The target was an archaeal NadR/Ttd14 AAA domain-containing protein, possibly just one domain of it: MKIALIGPHGTGKTTIAHELIVKLKKDGKNVEYLGEIARQCPFPINKNITKNAQEWIIFFQHIKELELKDKTDIIICDRSILDGYTYYYYLFGKNQLLENFIKEKIKDYDLLIKVPIREGYLKDDGVRDISKRFQEDIEIKFQELLKELNIPYQDYENLDRIIEIIK

The starting design was a 69-residue minibinder: MEESAYSDGQILLAIAAKKGLIKNKKDGMKIAEEFAKETYPNITDKELKEFLKFQEPYIDFLLKELENQ

A model of the two together, with the target as the first chain:
Amino acid sequence: MKIALIGPHGTGKTTIAHELIVKLKKDGKNVEYLGEIARQCPFPINKNITKNAQEWIIFFQHIKELELKDKTDIIICDRSILDGYTYYYYLFGKNQLLENFIKEKIKDYDLLIKVPIREGYLKDDGVRDISKRFQEDIEIKFQELLKELNIPYQDYENLDRIIEIIK
Amino acid sequence: MEESAYSDGQILLAIAAKKGLIKNKKDGMKIAEEFAKETYPNITDKELKEFLKFQEPYIDFLLKELENQ
Repeated sequence: MKIALIGPHGTGKTTIAHELIVKLKKDGKNVEYLGEIARQCPFPINKNITKNAQEWIIFFQHIKELELKDKTDIIICDRSILDGYTYYYYLFGKNQLLENFIKEKIKDYDLLIKVPIREGYLKDDGVRDISKRFQEDIEIKFQELLKELNIPYQDYENLDRIIEIIK
Repeated sequence: MEESAYSDGQILLAIAAKKGLIKNKKDGMKIAEEFAKETYPNITDKELKEFLKFQEPYIDFLLKELENQ
């Protein structure tokens, strides 16, 4: 079973993932965590680093998911391949080849749990404004892609709801 | 702090550079620190240090690009 927590950065996905893993392990499940792999990105720092990194993250995450597929009862992914494509689309616009890959392989997840952003209003210096705007723009792009690609997902409510869905 | 923060930080710095907010290394490092603290309020000192170390070469690159304009 493969479950992914999806949504913008700074929404608490990692905490939810670890709490979910604890609950599933107490239920006797063999569970593996899969986090993002950005620090393993091998590319040199140049003007293309962000584009190459997003592309690499998408495919390497899929590879890591395949490597775990038959080795554990449950994989808990802290981000999905849709997250990688959402950031790519936000930065660079649509890539039809990547989008076709996402549409086909997103079906490999048994459950997508969408974690919402915390609503908030910050008027301070330009740094806090751009950080919050970035998070909000990613959320907007997530909602657009989930709708346009007709991707089934569940809004995050609580851990007990997730356990109920997967039983 | 999410492992994805390292990639997200580079994206934020690219946005900030396009807006002219990174004029020197101190500005870039401060922006990265403020992003991390705002986005991940429970970040530890160890995590913040590792995050900033990861961003520093990219900040150096963005500043070098400004010199060549």

All structures and changes in binding described here came from computation, and none was measured at the bench.

The binder's first helix made much of the interface. D8 formed a salt bridge with target R79, while I11, L12 and I15 covered a hydrophobic patch of target Y90, L91, I130 and F134. Helix 2 and the following loop lay against target V127, F134, H9 and G10, and helix 3 reached target R39 and the loop around I45 and I49. At the binder's N-terminus, E2 and E3 paired with target K13 and R39. Each step mutated the best design so far, called the template.

## Step 1: Y6L, I11Y, A16F

It seemed that Y6L, I11Y and A16F, placed in the template, were highly unfavorable to predicted binding. L6 could not keep tyrosine's hydrogen bond to target R39. Y11 reached further, hydrogen bonding to target Q54, and F16 met target V127 and I130. However, binder S7 lost target Q54 and binder L12 lost target I130, so the larger rings may have displaced their neighbours on helix 1.

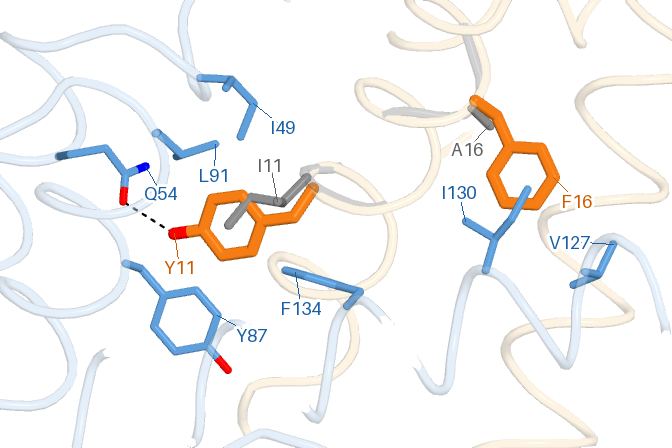
I11Y and A16F near target Q54, I130 and F134, with old side chains gray, new ones orange and target residues blue. These views use one predicted model apiece and draw its polar contacts as dashes; only those that persist from model to model count as bonds in the text.

## Step 2: S4V, L21A, Y58D

When S4V, L21A and Y58D were introduced, the predicted complex was far weaker, with no reliable pose. S4 had hydrogen bonded to target E36 and R79, L21 had touched target I130, and Y58 had rested on target I49. Removing a hydroxyl and two large side chains plausibly loosened separate parts of the interface at once.

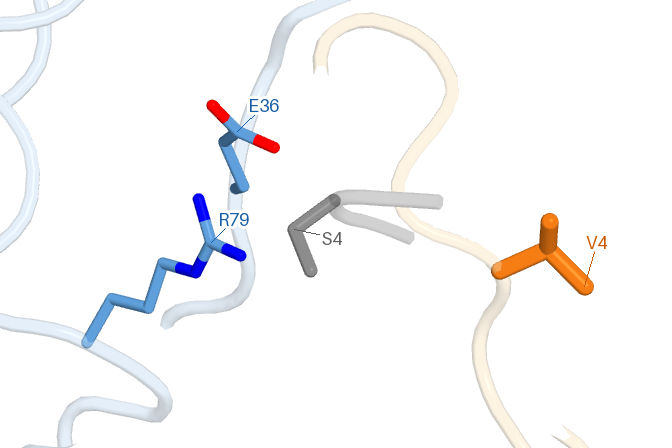
S4V, overlaid on the earlier pose, beside target E36 and R79.

## Step 3: F35L, Y40M

Once it carried F35L and Y40M, the binder was predicted to bind much more loosely. F35 had lain against target H9 and F134, and Y40, just past helix 2, against target G10. Flat rings may suit that surface, but the variant could not be placed with enough confidence to tell.

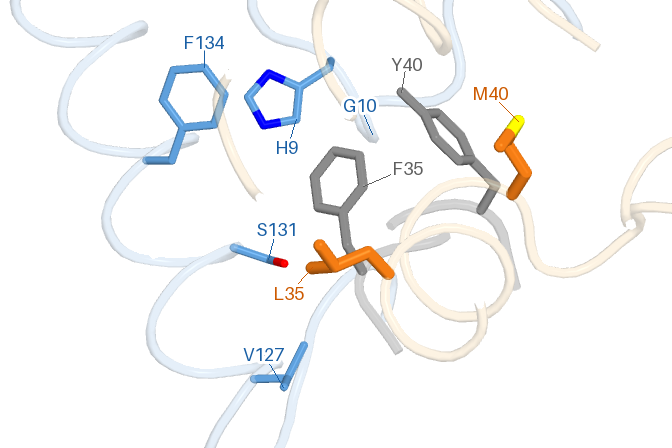
F35L and Y40M with target H9, G10 and F134.

## Step 4: E2P, Y40I, P57V

E2P, Y40I and P57V appeared strongly unfavorable to modelled binding. P2 rested on target T14, giving up the salt bridge to target K13. I40 lost tyrosine's contact with target G10, and V57 in helix 3 found no steady partner. The pose also shifted, separating binder F35 from target F134 and binder Y58 from target I49. The starting design remained the template.

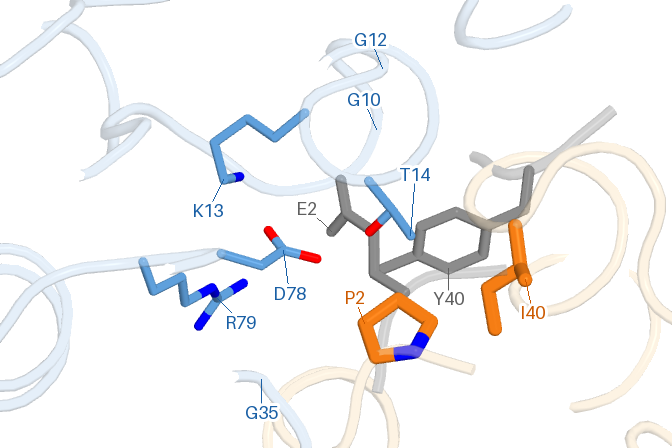
E2P and Y40I with target G10, K13 and T14.

## Step 5: E3D, F54E, F61Y

With E3D, F54E and F61Y introduced, the predicted complex was tighter, and this variant became the template. In helix 3, F54 had only leaned on target R39, whereas E54 formed a salt bridge with it. D3 left that arginine and hydrogen bonded to target T14 and Y33, though close to the like charges of target E36 and D78. Y61 kept target N46 but lost I45 and K47. The new charge pair was a plausible cause, but no mutation was tested alone.

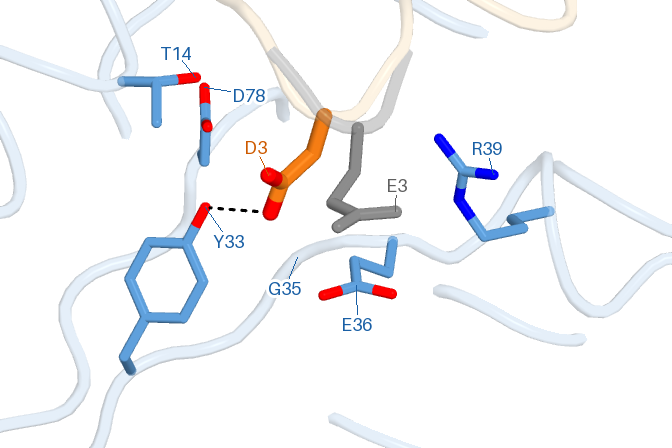
E3D among target T14, Y33, E36, R39 and D78.

## Step 6: A16F, E34Q

Once A16F and E34Q were in place, the binder was expected to bind more loosely. A16 had only grazed target I130, while F16 pressed on both that residue and target V127. Q34 touched target V127 as E34 had. The contacts did not explain the decline.

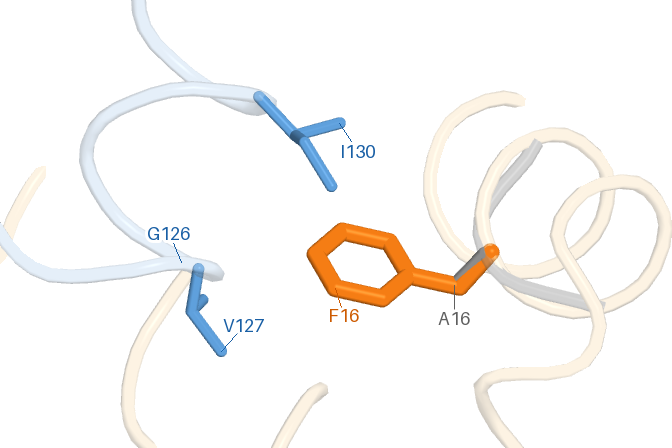
A16F beside target G126, V127 and I130.

## Step 7: E2Y, F35S, T39Y

In the template, E2Y, F35S and T39Y seemed inconsequential for predicted binding and were not kept. Y2 gave up glutamate's salt bridge to target K13 and its hydrogen bonds to the target backbone from G10 to K13. S35 largely withdrew from target H9 and S131, but Y39 packed against and hydrogen bonded to both. A ring one helical turn along may have compensated for the one removed.

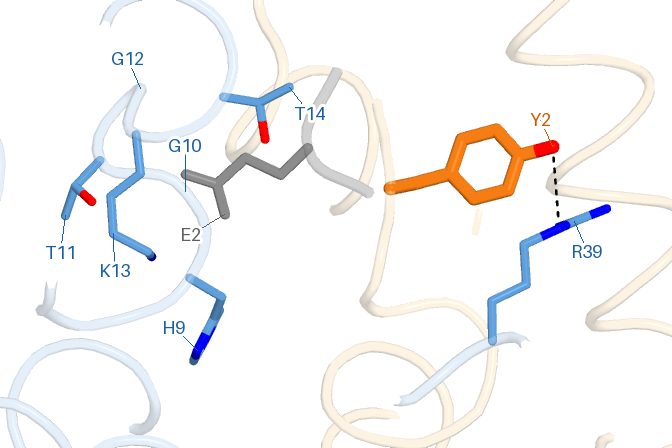
E2Y with target H9 through T14 and R39.

## Step 8: K19L, Y40I

When K19L and Y40I were introduced, the computed complex was much weaker and its pose uncertain. K19, on helix 1, had lain against target I130, and Y40 against target G10. A branched isoleucine may cover a glycine less well than a ring does, although either mutation could have been responsible.

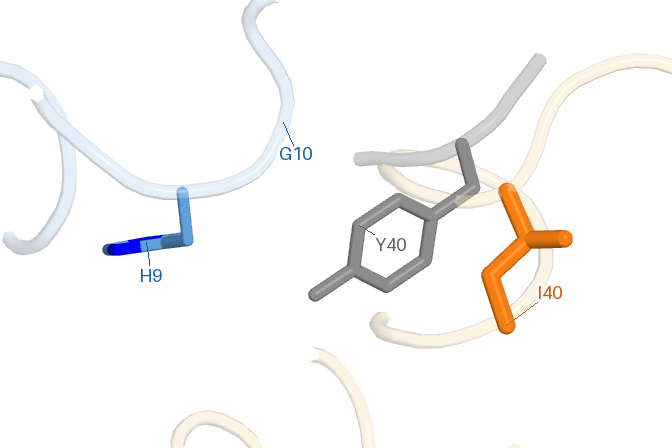
Y40I near target H9 and G10.

## Step 9: S7Q, I31V, E67K

Carrying S7Q, I31V and E67K, the binder was predicted to bind about as before, so the template stood. The longer Q7 settled against target A38, which serine had only brushed, and hydrogen bonded to target Q54. V31 preserved the contact with target V127, and position 67 stayed off the interface. Binder I15 lost target Y90, perhaps offsetting any gain.

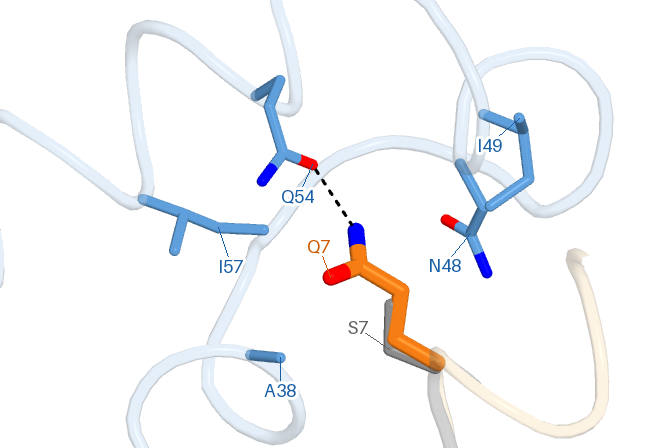
S7Q with target A38, I49 and Q54.

## Step 10: Y6P, S7Q

It seemed that Y6P and S7Q were favorable to predicted binding, and both joined the template. P6 lay against target R39 as tyrosine had. Q7 went well beyond serine's faint contact, hydrogen bonding to the backbone of target A38 and touching target I49, which binder I11 now also reached. Proline often suits the start of a helix and may have positioned the glutamine, which had brought no net gain with different companions in step 9.

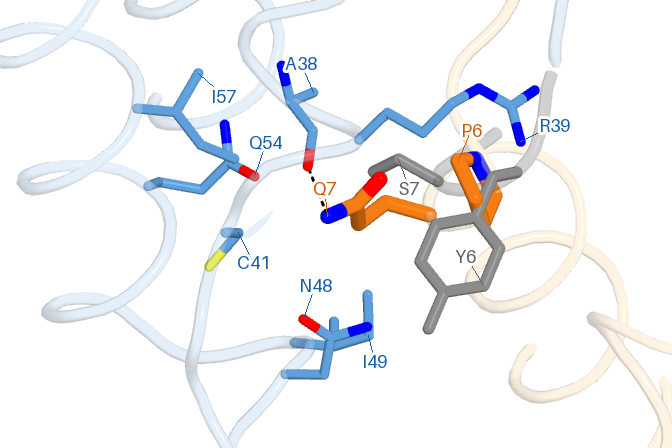
Y6P and S7Q with target A38, R39 and I49.

## Step 11: E38D, T39I, P41D

When E38D, T39I and P41D were introduced, the modelled complex was about as tight, and they were set aside. D38 traded contacts with target R118 and S131 for a salt bridge to target R128. D41 paired with target R118, which proline had hardly reached, and I39 added target S131 and Q135 to its contact with H9. Salt bridges may have gained little here in competition with water, and binder Q7 also lost its hydrogen bond to target A38.

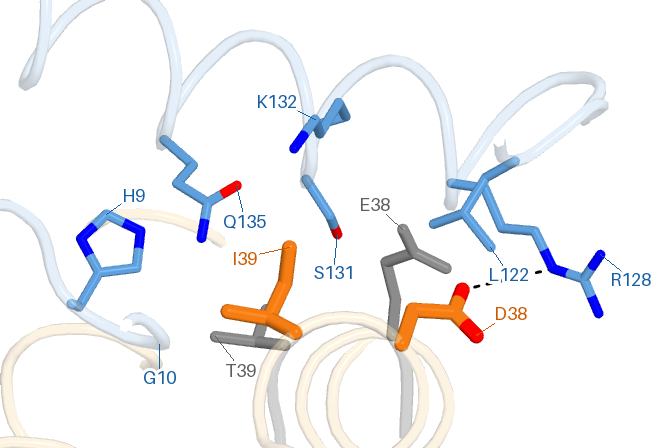
E38D and T39I with target H9, R128, S131 and Q135.

## Step 12: E2Q, F35M, E38K

Once E2Q, F35M and E38K were made, the binder was predicted to hold the target far more loosely. Q2 gained a hydrogen bond to target T15, but M35 lost the ring's contact with target H9. K38 left target R118 and R128 for a salt bridge with target D125, possibly repelled by the arginines. Further away, binder P57 and Y58 lost target I45 and I49, respectively.

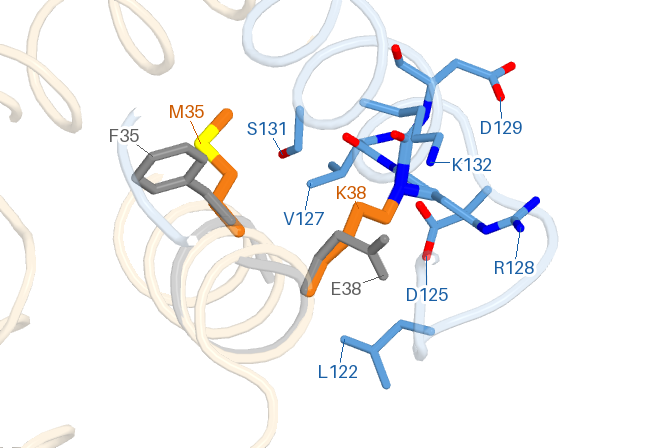
E38K and F35M with target L122, D125, R128 and S131.

## Step 13: A5W, Q7N, K19N

A5W, Q7N and K19N looked very unfavorable to computed binding. W5 lay against target A38 and R79, which alanine had scarcely reached. The shorter N7 hydrogen bonded to target Q54 in place of the A38 backbone, and N19 nearly lost target I130. Reduced reach at either position, or crowding by tryptophan, could have accounted for the drop.

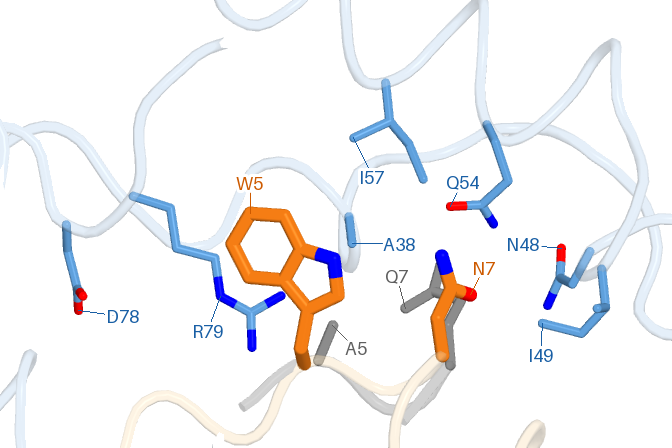
Q7N and A5W with target A38, I49, Q54 and R79.

## Step 14: M1S, S4T, L12I

With M1S, S4T and L12I introduced, the predicted complex was weaker. S1 and T4, at previously loose positions, gained hydrogen bonds to target T15 and R39, and I12 touched target I130 and F134 just as leucine had. Apart from binder E38 slipping off target S131, the contacts offered little explanation.

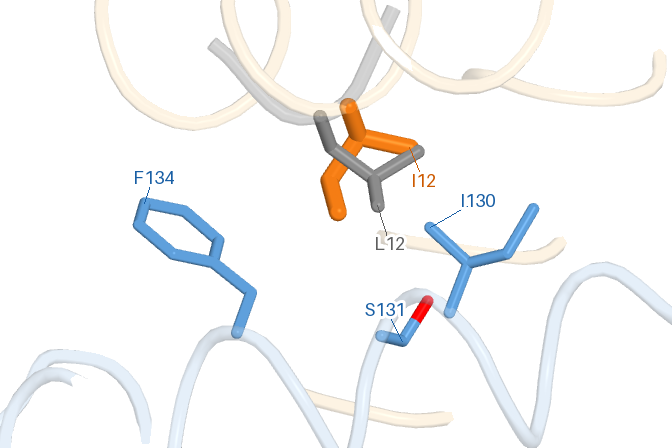
L12I against target I130, S131 and F134.

## Step 15: D3K, Q7S, Q10L

Once it carried D3K, Q7S and Q10L, the binder was expected to bind much more loosely. K3 touched target E36, where D3 had made only glancing contacts nearby. S7 lost the hydrogen bond to target A38, and L10 exchanged one to target N48 for wider packing on that loop. Binder F35 and E38 also left target S131. The glutamines' polar contacts may have helped to seat the whole binder.

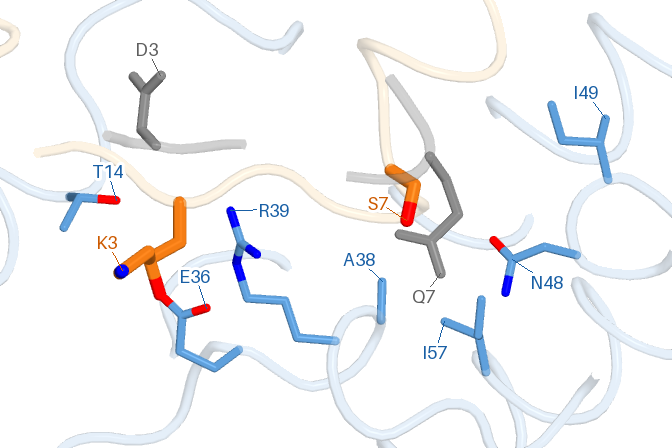
D3K and Q7S with target E36, A38 and I49.

## Step 16: F35Y, E38D

F35Y and E38D seemed to matter little for predicted binding, and the template was unchanged. Y35 kept phenylalanine's contacts with target H9 and S131. D38 no longer lay against target R128 and S131, but retained the hydrogen bond to target R118, which used the binder's backbone and so needed no long side chain.

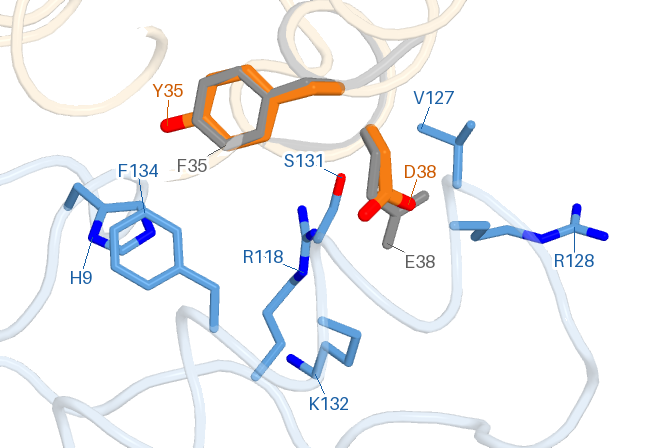
E38D and F35Y with target H9, R118, R128 and S131.

## Step 17: K26E, F35Y

When K26E and F35Y were introduced, the predicted complex was essentially no different, and neither was kept. Position 26 in helix 2 had no lasting contact with the target under either charge. Y35 held target H9 but not S131, and binder E38 lost its hydrogen bond to target R118 at no evident cost.

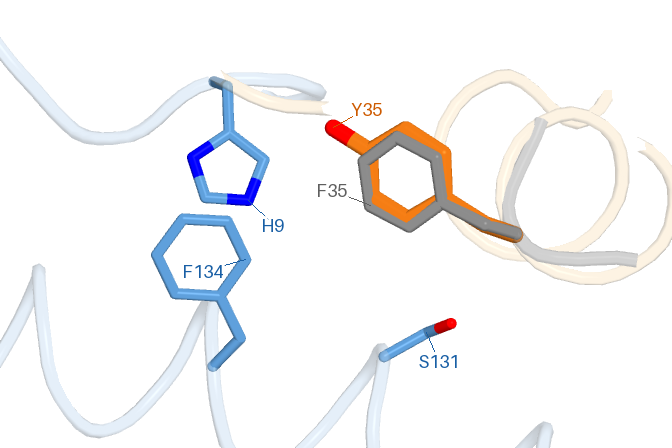
F35Y beside target H9, S131 and F134.

## The final design

The best design came from step 10. It carried E3D, Y6P, S7Q, F54E and F61Y, had a confidently modelled interface, and was predicted to bind far better than the start.

Its sequence was: MEDSAPQDGQILLAIAAKKGLIKNKKDGMKIAEEFAKETYPNITDKELKEFLKEQEPYIDYLLKELENQ

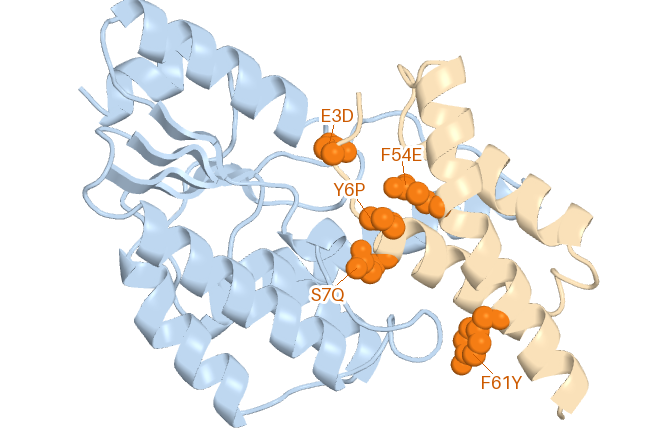
The final complex, with the target pale blue, the binder pale orange and side chains that differ from the start as orange spheres.

## What the target wants

The predictions favored a first helix with both polar and hydrophobic contacts. Proline at 6 and glutamine at 7 faced target R39 and A38, aspartate at 8 paired with target R79, and glutamine at 10 hydrogen bonded to target N48. Aliphatic I11 and L12 covered target L91, I130 and F134, with the long K19 side chain alongside.

Around helix 2, they favored an aromatic ring near target H9: phenylalanine or tyrosine at 35, or possibly tyrosine at 39. Either acid served at 38, near the target's arginines, and tyrosine at 40 covered target G10. On helix 3, the preferred design set glutamate at 54 against target R39, with P57, Y58 and Y61 along the target loop from I45 to I49.

The predictions argued against replacing binder Y40 or K19, putting phenylalanine at 16 or lysine at 38, and shortening Q7. Each warning is an inference, since mutations always came in groups. Extra bulk, hydrogen bonds or salt bridges often brought no predicted gain when established contacts were lost along the way.